# Minibinder for a cyanobacterial signal transduction histidine kinase

The target is a signal transduction histidine kinase from Cyanobacteriota, possibly just one domain of it.

Target sequence: MIKALVGPTALYLFIQRWLRQRQAWQWWHDQQIARLHKQAESIRDNLLQETFAFRRYLETTLTTQPDAEQAEKWLERFQLFYADLEKLSNQLSPPFIADSFPLALQLMIQNWQCTQPGLSVKLEVLSDWPEQSFNKNQIILSVITGLIELLIPMENCMQQLSISLEHHHKRYTLTLKYPGYPSMDGKSLINTPEIKHLKEIFHTLAAGRLEIVTDKFGFKGQLQWPADD

Starting binder: SPKSASIKRGSKYAALYAKDQPVYIYLTPKGRAYARTKLGLLYLLENVDEVEIEVDGDDVIVTITDDDGNEYEVIIDENGNVSDPVKI

Computed backbone of the complex, before any changes:
Amino acid sequence: MIKALVGPTALYLFIQRWLRQRQAWQWWHDQQIARLHKQAESIRDNLLQETFAFRRYLETTLTTQPDAEQAEKWLERFQLFYADLEKLSNQLSPPFIADSFPLALQLMIQNWQCTQPGLSVKLEVLSDWPEQSFNKNQIILSVITGLIELLIPMENCMQQLSISLEHHHKRYTLTLKYPGYPSMDGKSLINTPEIKHLKEIFHTLAAGRLEIVTDKFGFKGQLQWPADD
Amino acid sequence: SPKSASIKRGSKYAALYAKDQPVYIYLTPKGRAYARTKLGLLYLLENVDEVEIEVDGDDVIVTITDDDGNEYEVIIDENGNVSDPVKI
Repeated sequence: MIKALVGPTALYLFIQRWLRQRQAWQWWHDQQIARLHKQAESIRDNLLQETFAFRRYLETTLTTQPDAEQAEKWLERFQLFYADLEKLSNQLSPPFIADSFPLALQLMIQNWQCTQPGLSVKLEVLSDWPEQSFNKNQIILSVITGLIELLIPMENCMQQLSISLEHHHKRYTLTLKYPGYPSMDGKSLINTPEIKHLKEIFHTLAAGRLEIVTDKFGFKGQLQWPADD
Repeated sequence: SPKSASIKRGSKYAALYAKDQPVYIYLTPKGRAYARTKLGLLYLLENVDEVEIEVDGDDVIVTITDDDGNEYEVIIDENGNVSDPVKI
């Protein structure tokens, strides 16, 4: 009696503890994402709006002054300041992420191409894309961003990458291809701790599967996850 | 090069060029309208049903129709400045 109660009781308590810990970590992650998003939206909706309006005021006011060359220098410095704030906001949480994942990804691709001369990324949306929750969109975008930062933009100029989006039978698929991937270390890349972490996080947070293949035909990454019921 | 475009809510954008400046207009599935010029991305208006854009000389004229049928005009000049929406 007693040893039977202790055995199954100990296993039950371990499983219940493990479930509570996973739920707590998921909740903590969601709270951090929401805080970052709120900060990013505050920058976009308040600070960038005010600085955009202030730039217009400065342009009008300074161009009526006798020192037009000095006015031009201040306007250029102000535009750099605006661009730095916009970059910070986008790093905290991209625009459109709460509304349209394809638009958020398109804007992120445009930003990548601006910061990486020679990088060309083609986005194709092959099907209708039913929108998902903000939290799901953020998880997926974080995983693909982590993959891009580790694998693709670091080593190449003048390379064309492709991203395709597809939804079929309540399953989402994002495919990333880089056929000109030049690394002979493709197998070592697959086994890095960072890639293993991305796979585990995608599985844990999105019930998703990240598959990566590197061979003589290049790099291919595929993210698959279920639609919410 | 196209001189006008129209978009409805979705995951697409409209783009026009005015004097080599690309102007992008986004109307998201939730009805938020944004403009992107060489100066940056700017939120315009919410509860939007449709956006029409056209090139007018060096400017881009943005006509926003909200869910109630009200129309607003936004002017984007050659320097990338974006005016406040003005009801018309």

All structures and effects on binding here are computed predictions, and none has been tested experimentally.

## The binder's strands and their connecting loops

The first candidate makes the binder replacements K30I, R32K, R36W and K38M, and ranks far lower than the starting design, its parent. It has no reliable pose. In the parent, K30 hydrogen-bonds to target A98 and D99, R32 forms a salt bridge with target D45, and R36 hydrogen-bonds to target Q110. Losing polar groups at 30 and 36 could be costly, though neither replacement is tested alone.

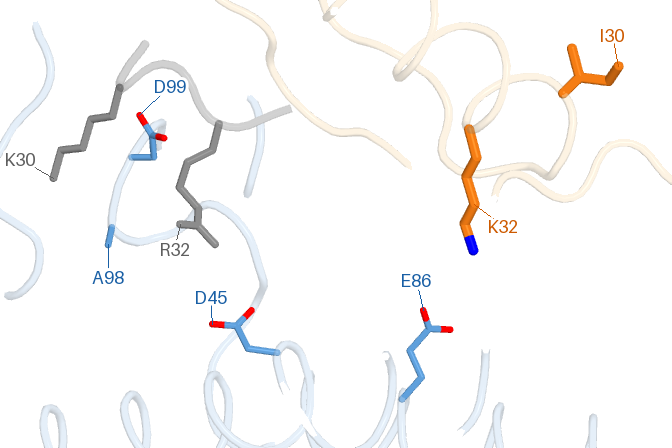
K30I and R32K overlaid on the parent's pose near target D45, E86, A98 and D99, with old side chains gray, new ones orange and target residues blue. Only one of the repeated predictions is pictured each time, with dashes for its possible hydrogen bonds; the text counts only contacts that most of the models share.

Together, P22K, Y24Q, Y26F and Y43K are predicted to stabilize the complex. On strand 5, K43 keeps the backbone hydrogen bond to target Q49 and takes over the salt bridge to target D45 from binder R32. On strand 3, F26 lies against target F96 and L103 as the tyrosine did, so this nonpolar patch appears not to need the hydroxyl. Positions 22 and 24 make little or no contact. This candidate becomes the parent.

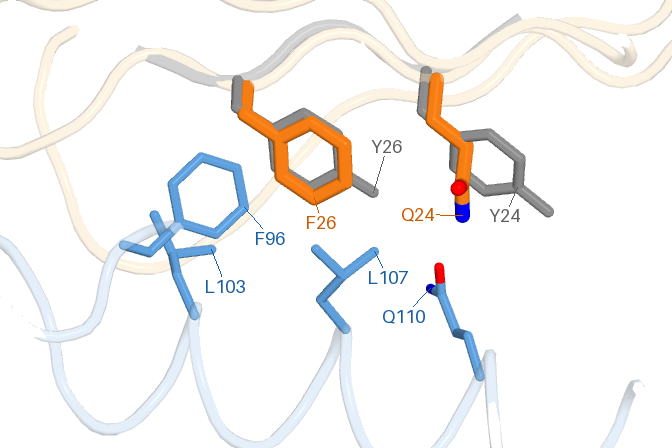
Y26F and Y24Q with target F96, L103, L107 and Q110.

K30D, Y34F, L39D and L44D bring a large predicted loss, and the binder cannot be placed with confidence. In the parent's arrangement, D30 would face the like charge of target D99. D39 would put a carboxylate where leucine rests against target F52, R55 and Q79. Either could be unfavorable, and the effects at 34 and 44 cannot be separated from theirs.

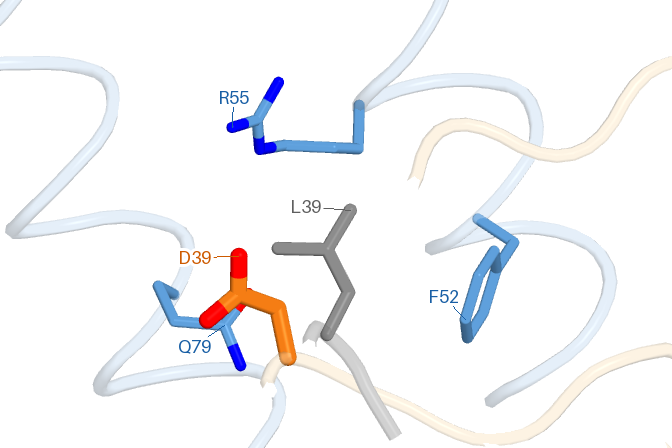
L39D overlaid on the parent's pose beside target F52, R55 and Q79.

With Q24N and L41F, the design ranks lower. Position 24 only grazes target Q110 either way. The parent's L41 sits against target P95 and F96, with backbone hydrogen bonds to target Y82 and E86. F41 also reaches target R44 and L107 but loses the E86 bond, while binder R36 leaves target L107, Q110 and N111 to pair with E86. The larger ring seems to disturb its neighbors.

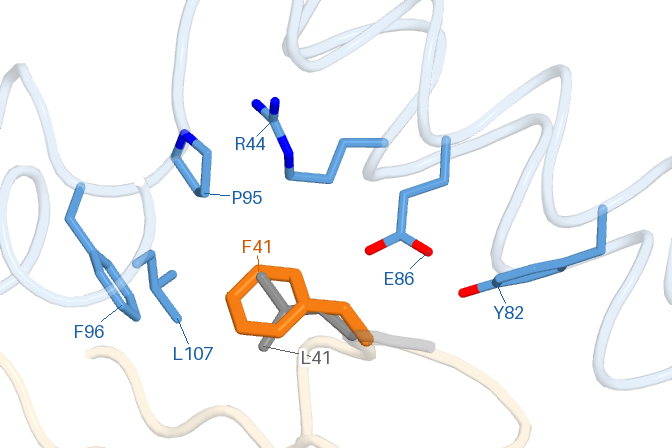
L41F among target R44, Y82, E86, P95, F96 and L107.

## The loops flanking the sheet

A candidate carrying Y13W, Q24K, P29N and K30R is expected to be a much weaker binder, and its placement is uncertain. W13 lacks the hydroxyl of a tyrosine that hydrogen-bonds to target Q110 in the parent. N29 removes a proline that rests on target D99 and S100 and may stiffen the loop. R30 keeps the positive charge, which is evidently not enough in this combination.

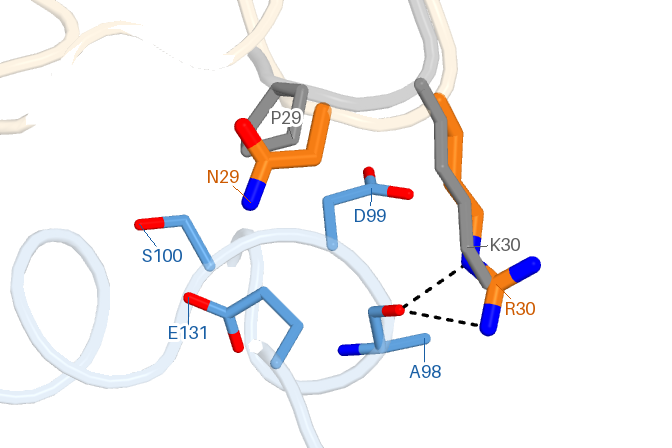
K30R and P29N near target A98, D99, S100 and E131.

Q24N, P29N, K43H and G80V also rank far worse, with no dependable pose. The loop proline is again missing, and a shorter, mostly neutral histidine is unlikely to sustain K43's salt bridge to target D45. Valine also restricts the backbone at G80, which only brushes target F52 in the parent.

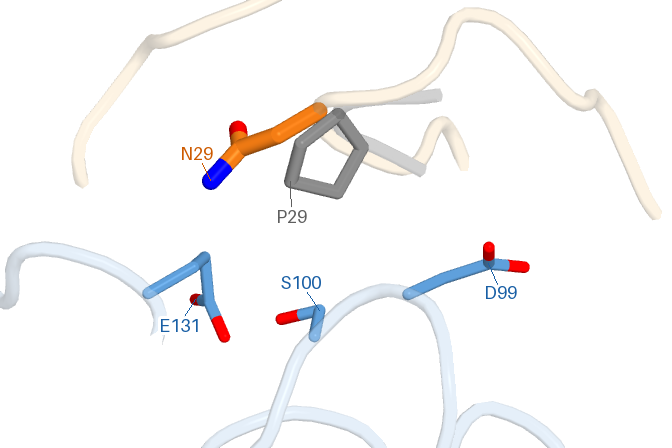
P29N beside target D99, S100 and E131.

The combination T28M, P29R, T37I and N81W is predicted to destabilize the complex severely, leaving the binding mode unresolved. The parent's T28 fits against target F96, D99 and L103 and hydrogen-bonds to D99, which methionine's side chain cannot reproduce. W81 puts a bulky ring in place of an amide bonded to target E59. T37 scarcely meets the target, and P29 is lost as well, so no single cause stands out.

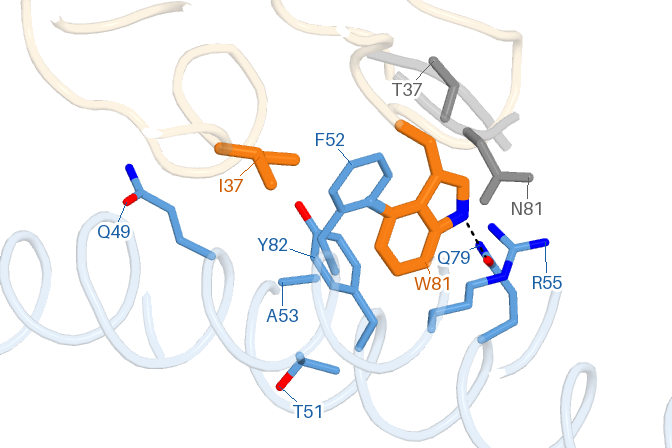
N81W and T37I with target Q49, T51, F52, A53, R55, Q79 and Y82.

K12R, K38R, L42F and N79Y give a predicted loss. The arginines make little or no contact. F42 keeps leucine's contact with target F52 but not with target Q49, and Y79 gives up the hydrogen bond to target E59. Backbone bonds from binder L41 to target Y82 and from binder K43 to Q49 also disappear, suggesting that the ring at 42 unseats strand 5.

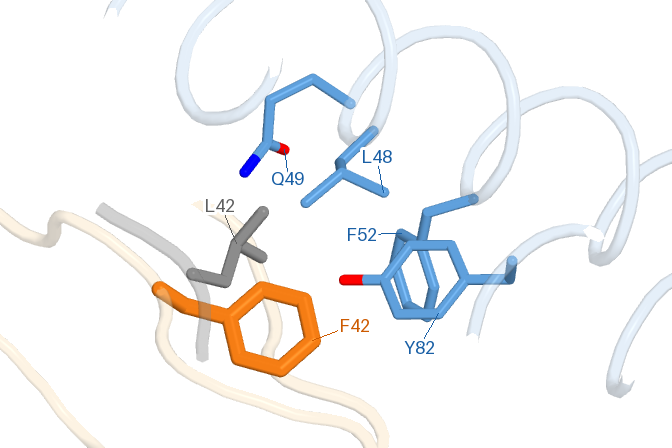
L42F near target L48, Q49, F52 and Y82.

The pair P29D and L39N ranks far below the parent and yields no trustworthy pose. D29 would bring a negative charge next to target D99, while N39 would offer a polar amide to the ring of target F52. Both replace nonpolar side chains that rest on the target, and either may account for the loss.

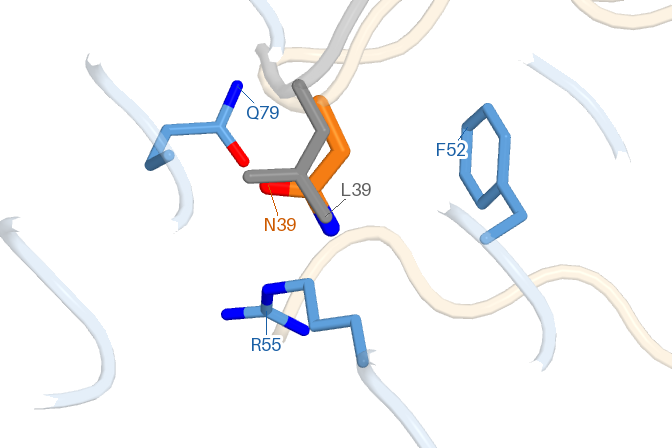
L39N beside target F52, R55 and Q79.

## The rim of the interface and strand 4

With S11D, Y13N, K43R and S83F, the binder is expected to be weaker. D11 loses serine's contacts with target S100 and P102, and N13 loses tyrosine's with target Q106 and Q110. R43 keeps the salt bridge to target D45 but not the backbone bond to target Q49, and binder R36 lets go of target L107, Q110 and N111. New contacts, including F83 against target R56 and binder K12 against target V125, apparently do not compensate.

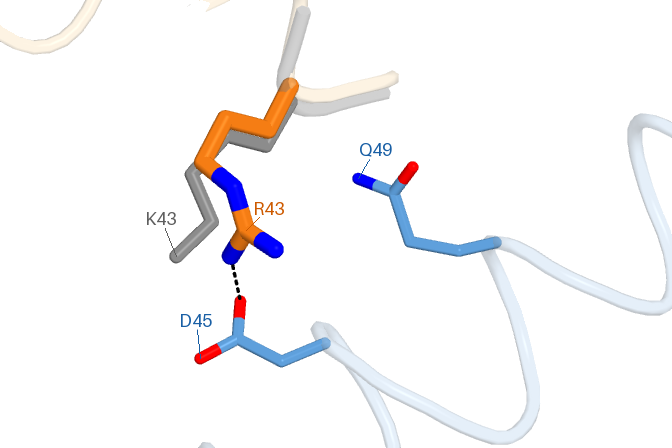
K43R with target D45 and Q49.

R36K, L39I, D77N and D84R produce a predicted gain. I39 still rests on target F52, R55 and Q79 and adds target Y82, though its backbone bond to Q79 goes. N77 removes a negative charge beside target E59. K36 keeps only the hydrogen bond to target Q110, and binder F26 now reaches target L107, which R36 had covered. R84 turns a salt bridge with target R56 into a like-charge approach, so the other changes may be offsetting a cost. All are carried into the new parent.

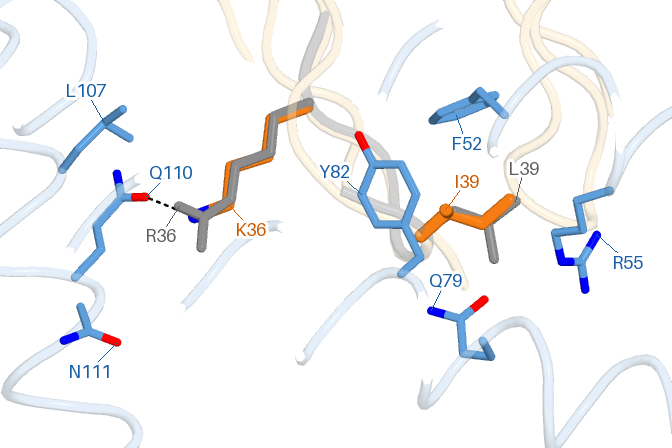
L39I and R36K with target F52, R55, Q79, Y82, L107, Q110 and N111.

Y34M with K38Q ranks much worse, and no pose is well supported. The parent's Y34, on strand 4, lies against target F96, whereas K38 only skims target Q79. That makes the exchange of a flat ring for a flexible chain the likelier cause, although it is not isolated.

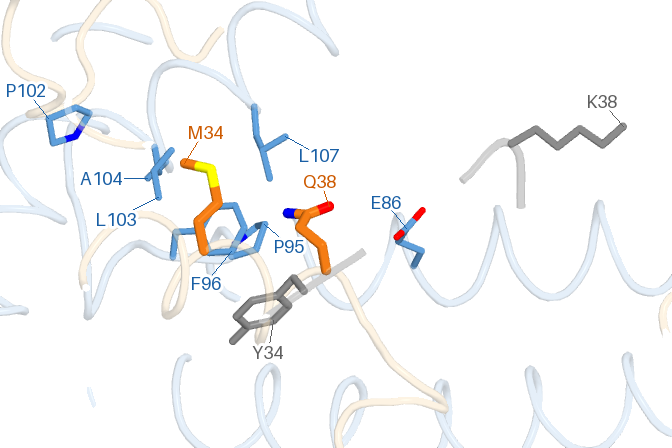
K38Q and Y34M overlaid on the parent's pose near target E86, P95, F96, P102, L103 and L107.

## The surfaces facing target F52, F96 and D99

F26L, K30F, I39Y and L42I are predicted to destabilize the complex greatly, and the binder's position is again uncertain. L26 offers less surface to target F96, L103 and L107, and F30 has no amine for target A98 and D99. Next to target F52, Y39 adds bulk and I42 moves the side-chain branch closer to the backbone. Any of these could spoil the fit.

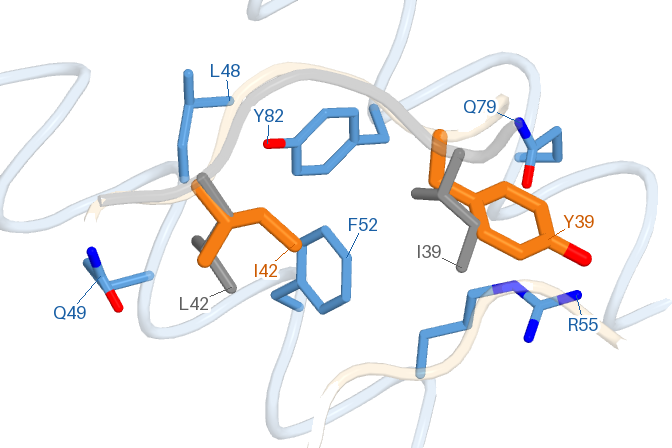
I39Y and L42I overlaid on the parent's pose near target L48, Q49, F52, R55, Q79 and Y82.

For P29S and K30R, the predicted loss is large. R30 keeps the hydrogen bond to the backbone of target A98 and forms a salt bridge with target D99, but S29 no longer rests on D99 and S100 as proline did. Binder T28 loses its bond to D99, and binder S11 and Y13 lose their packing on target P102 and Q106. The loop's shape may matter more than an added charge pair.

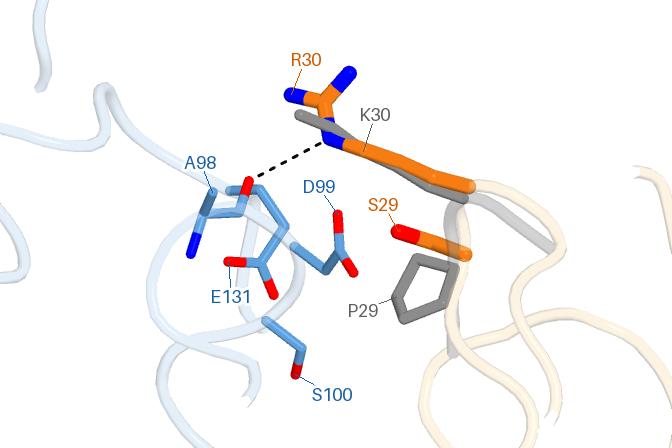
K30R and P29S with target A98, D99, S100 and E131.

The candidate with I7R, F26Y, I39Y and R84D ranks far lower. Y26 retains target L103 but loses F96 and L107, and Y39 retains target F52 and R55 but loses Q79 and Y82. D84 ends the like-charge approach to target R56 without restoring the salt bridge, and position 7 stays off the interface. Binder S11 also leaves target S100 and P102. Since the starting design's Y26 does reach F96, a shift caused by the bulkier Y39 is plausible.

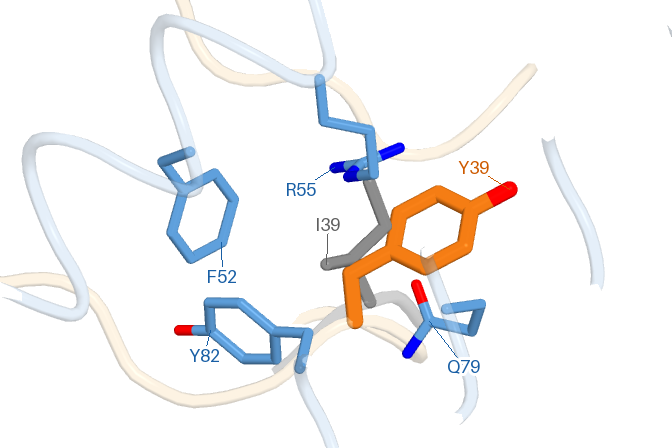
I39Y with target F52, R55, Q79 and Y82.

R32K and Y34H make a design that is expected to be a stronger binder. H34 lies against target F96 as tyrosine did, with a smaller ring. K32 only grazes target D99, giving up the salt bridge that R32 makes there in this parent. These contacts do not explain the gain. Both replacements are kept.

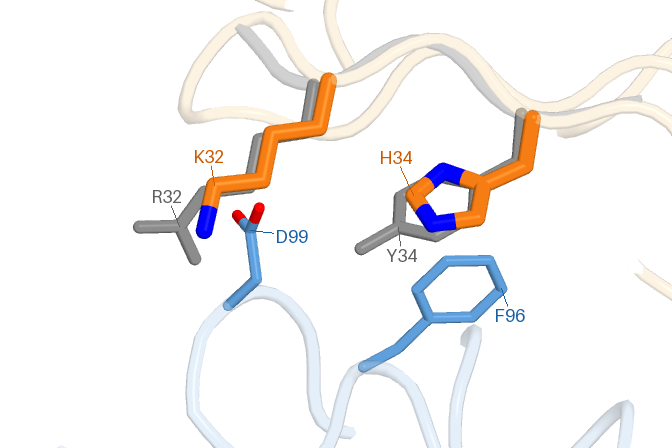
Y34H and R32K beside target F96 and D99.

## The whole interface

This last candidate is the best overall, ranking far above the start with a confidently predicted interface. It carries P22K, Y24Q, Y26F, R32K, Y34H, R36K, L39I, Y43K, D77N and D84R.

Final binder: SPKSASIKRGSKYAALYAKDQKVQIFLTPKGKAHAKTKIGLLKLLENVDEVEIEVDGDDVIVTITDDDGNEYEVIINENGNVSRPVKI

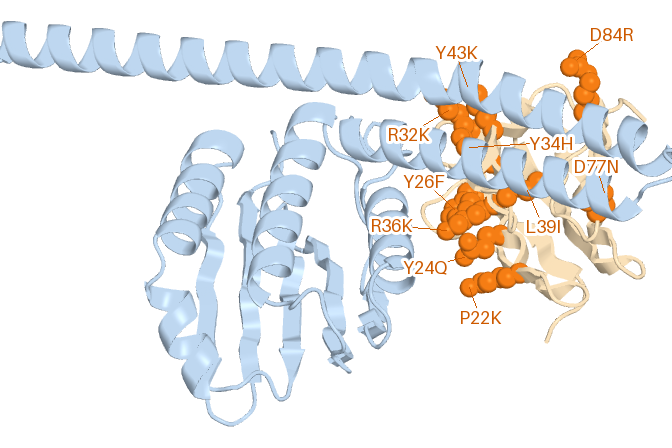
The final complex, with the target pale blue, the binder pale orange and side chains that differ from the start as orange spheres.

The predictions favor close packing on two target patches, though every replacement is judged alongside others. Target P95, F96, L103 and L107 suit phenylalanine at binder position 26, leucine at 41 and histidine at 34. A ring at 34 is no guarantee, since the candidate with F34 ranks poorly. Around target F52, the favored residues are aliphatic: isoleucine at 39, leucine at 42 and valine at 82. Candidates with aromatic rings at 39, 41 or 42, or with aspartate or asparagine at 39, all rank lower.

Target A98 to S100 is best matched by binder T28, P29 and K30, and every candidate that alters this stretch ranks far lower, even with arginine at 30. At the rim, the predictions favor binder S11 and Y13 near target S100 and Q106, lysine at 43 for target D45, lysine at 36 for target Q110, and asparagines at 77, 79 and 81 for target E59. They argue against acidic side chains near target D99 or E59, and against trading backbone hydrogen bonds along strand 5 for extra bulk.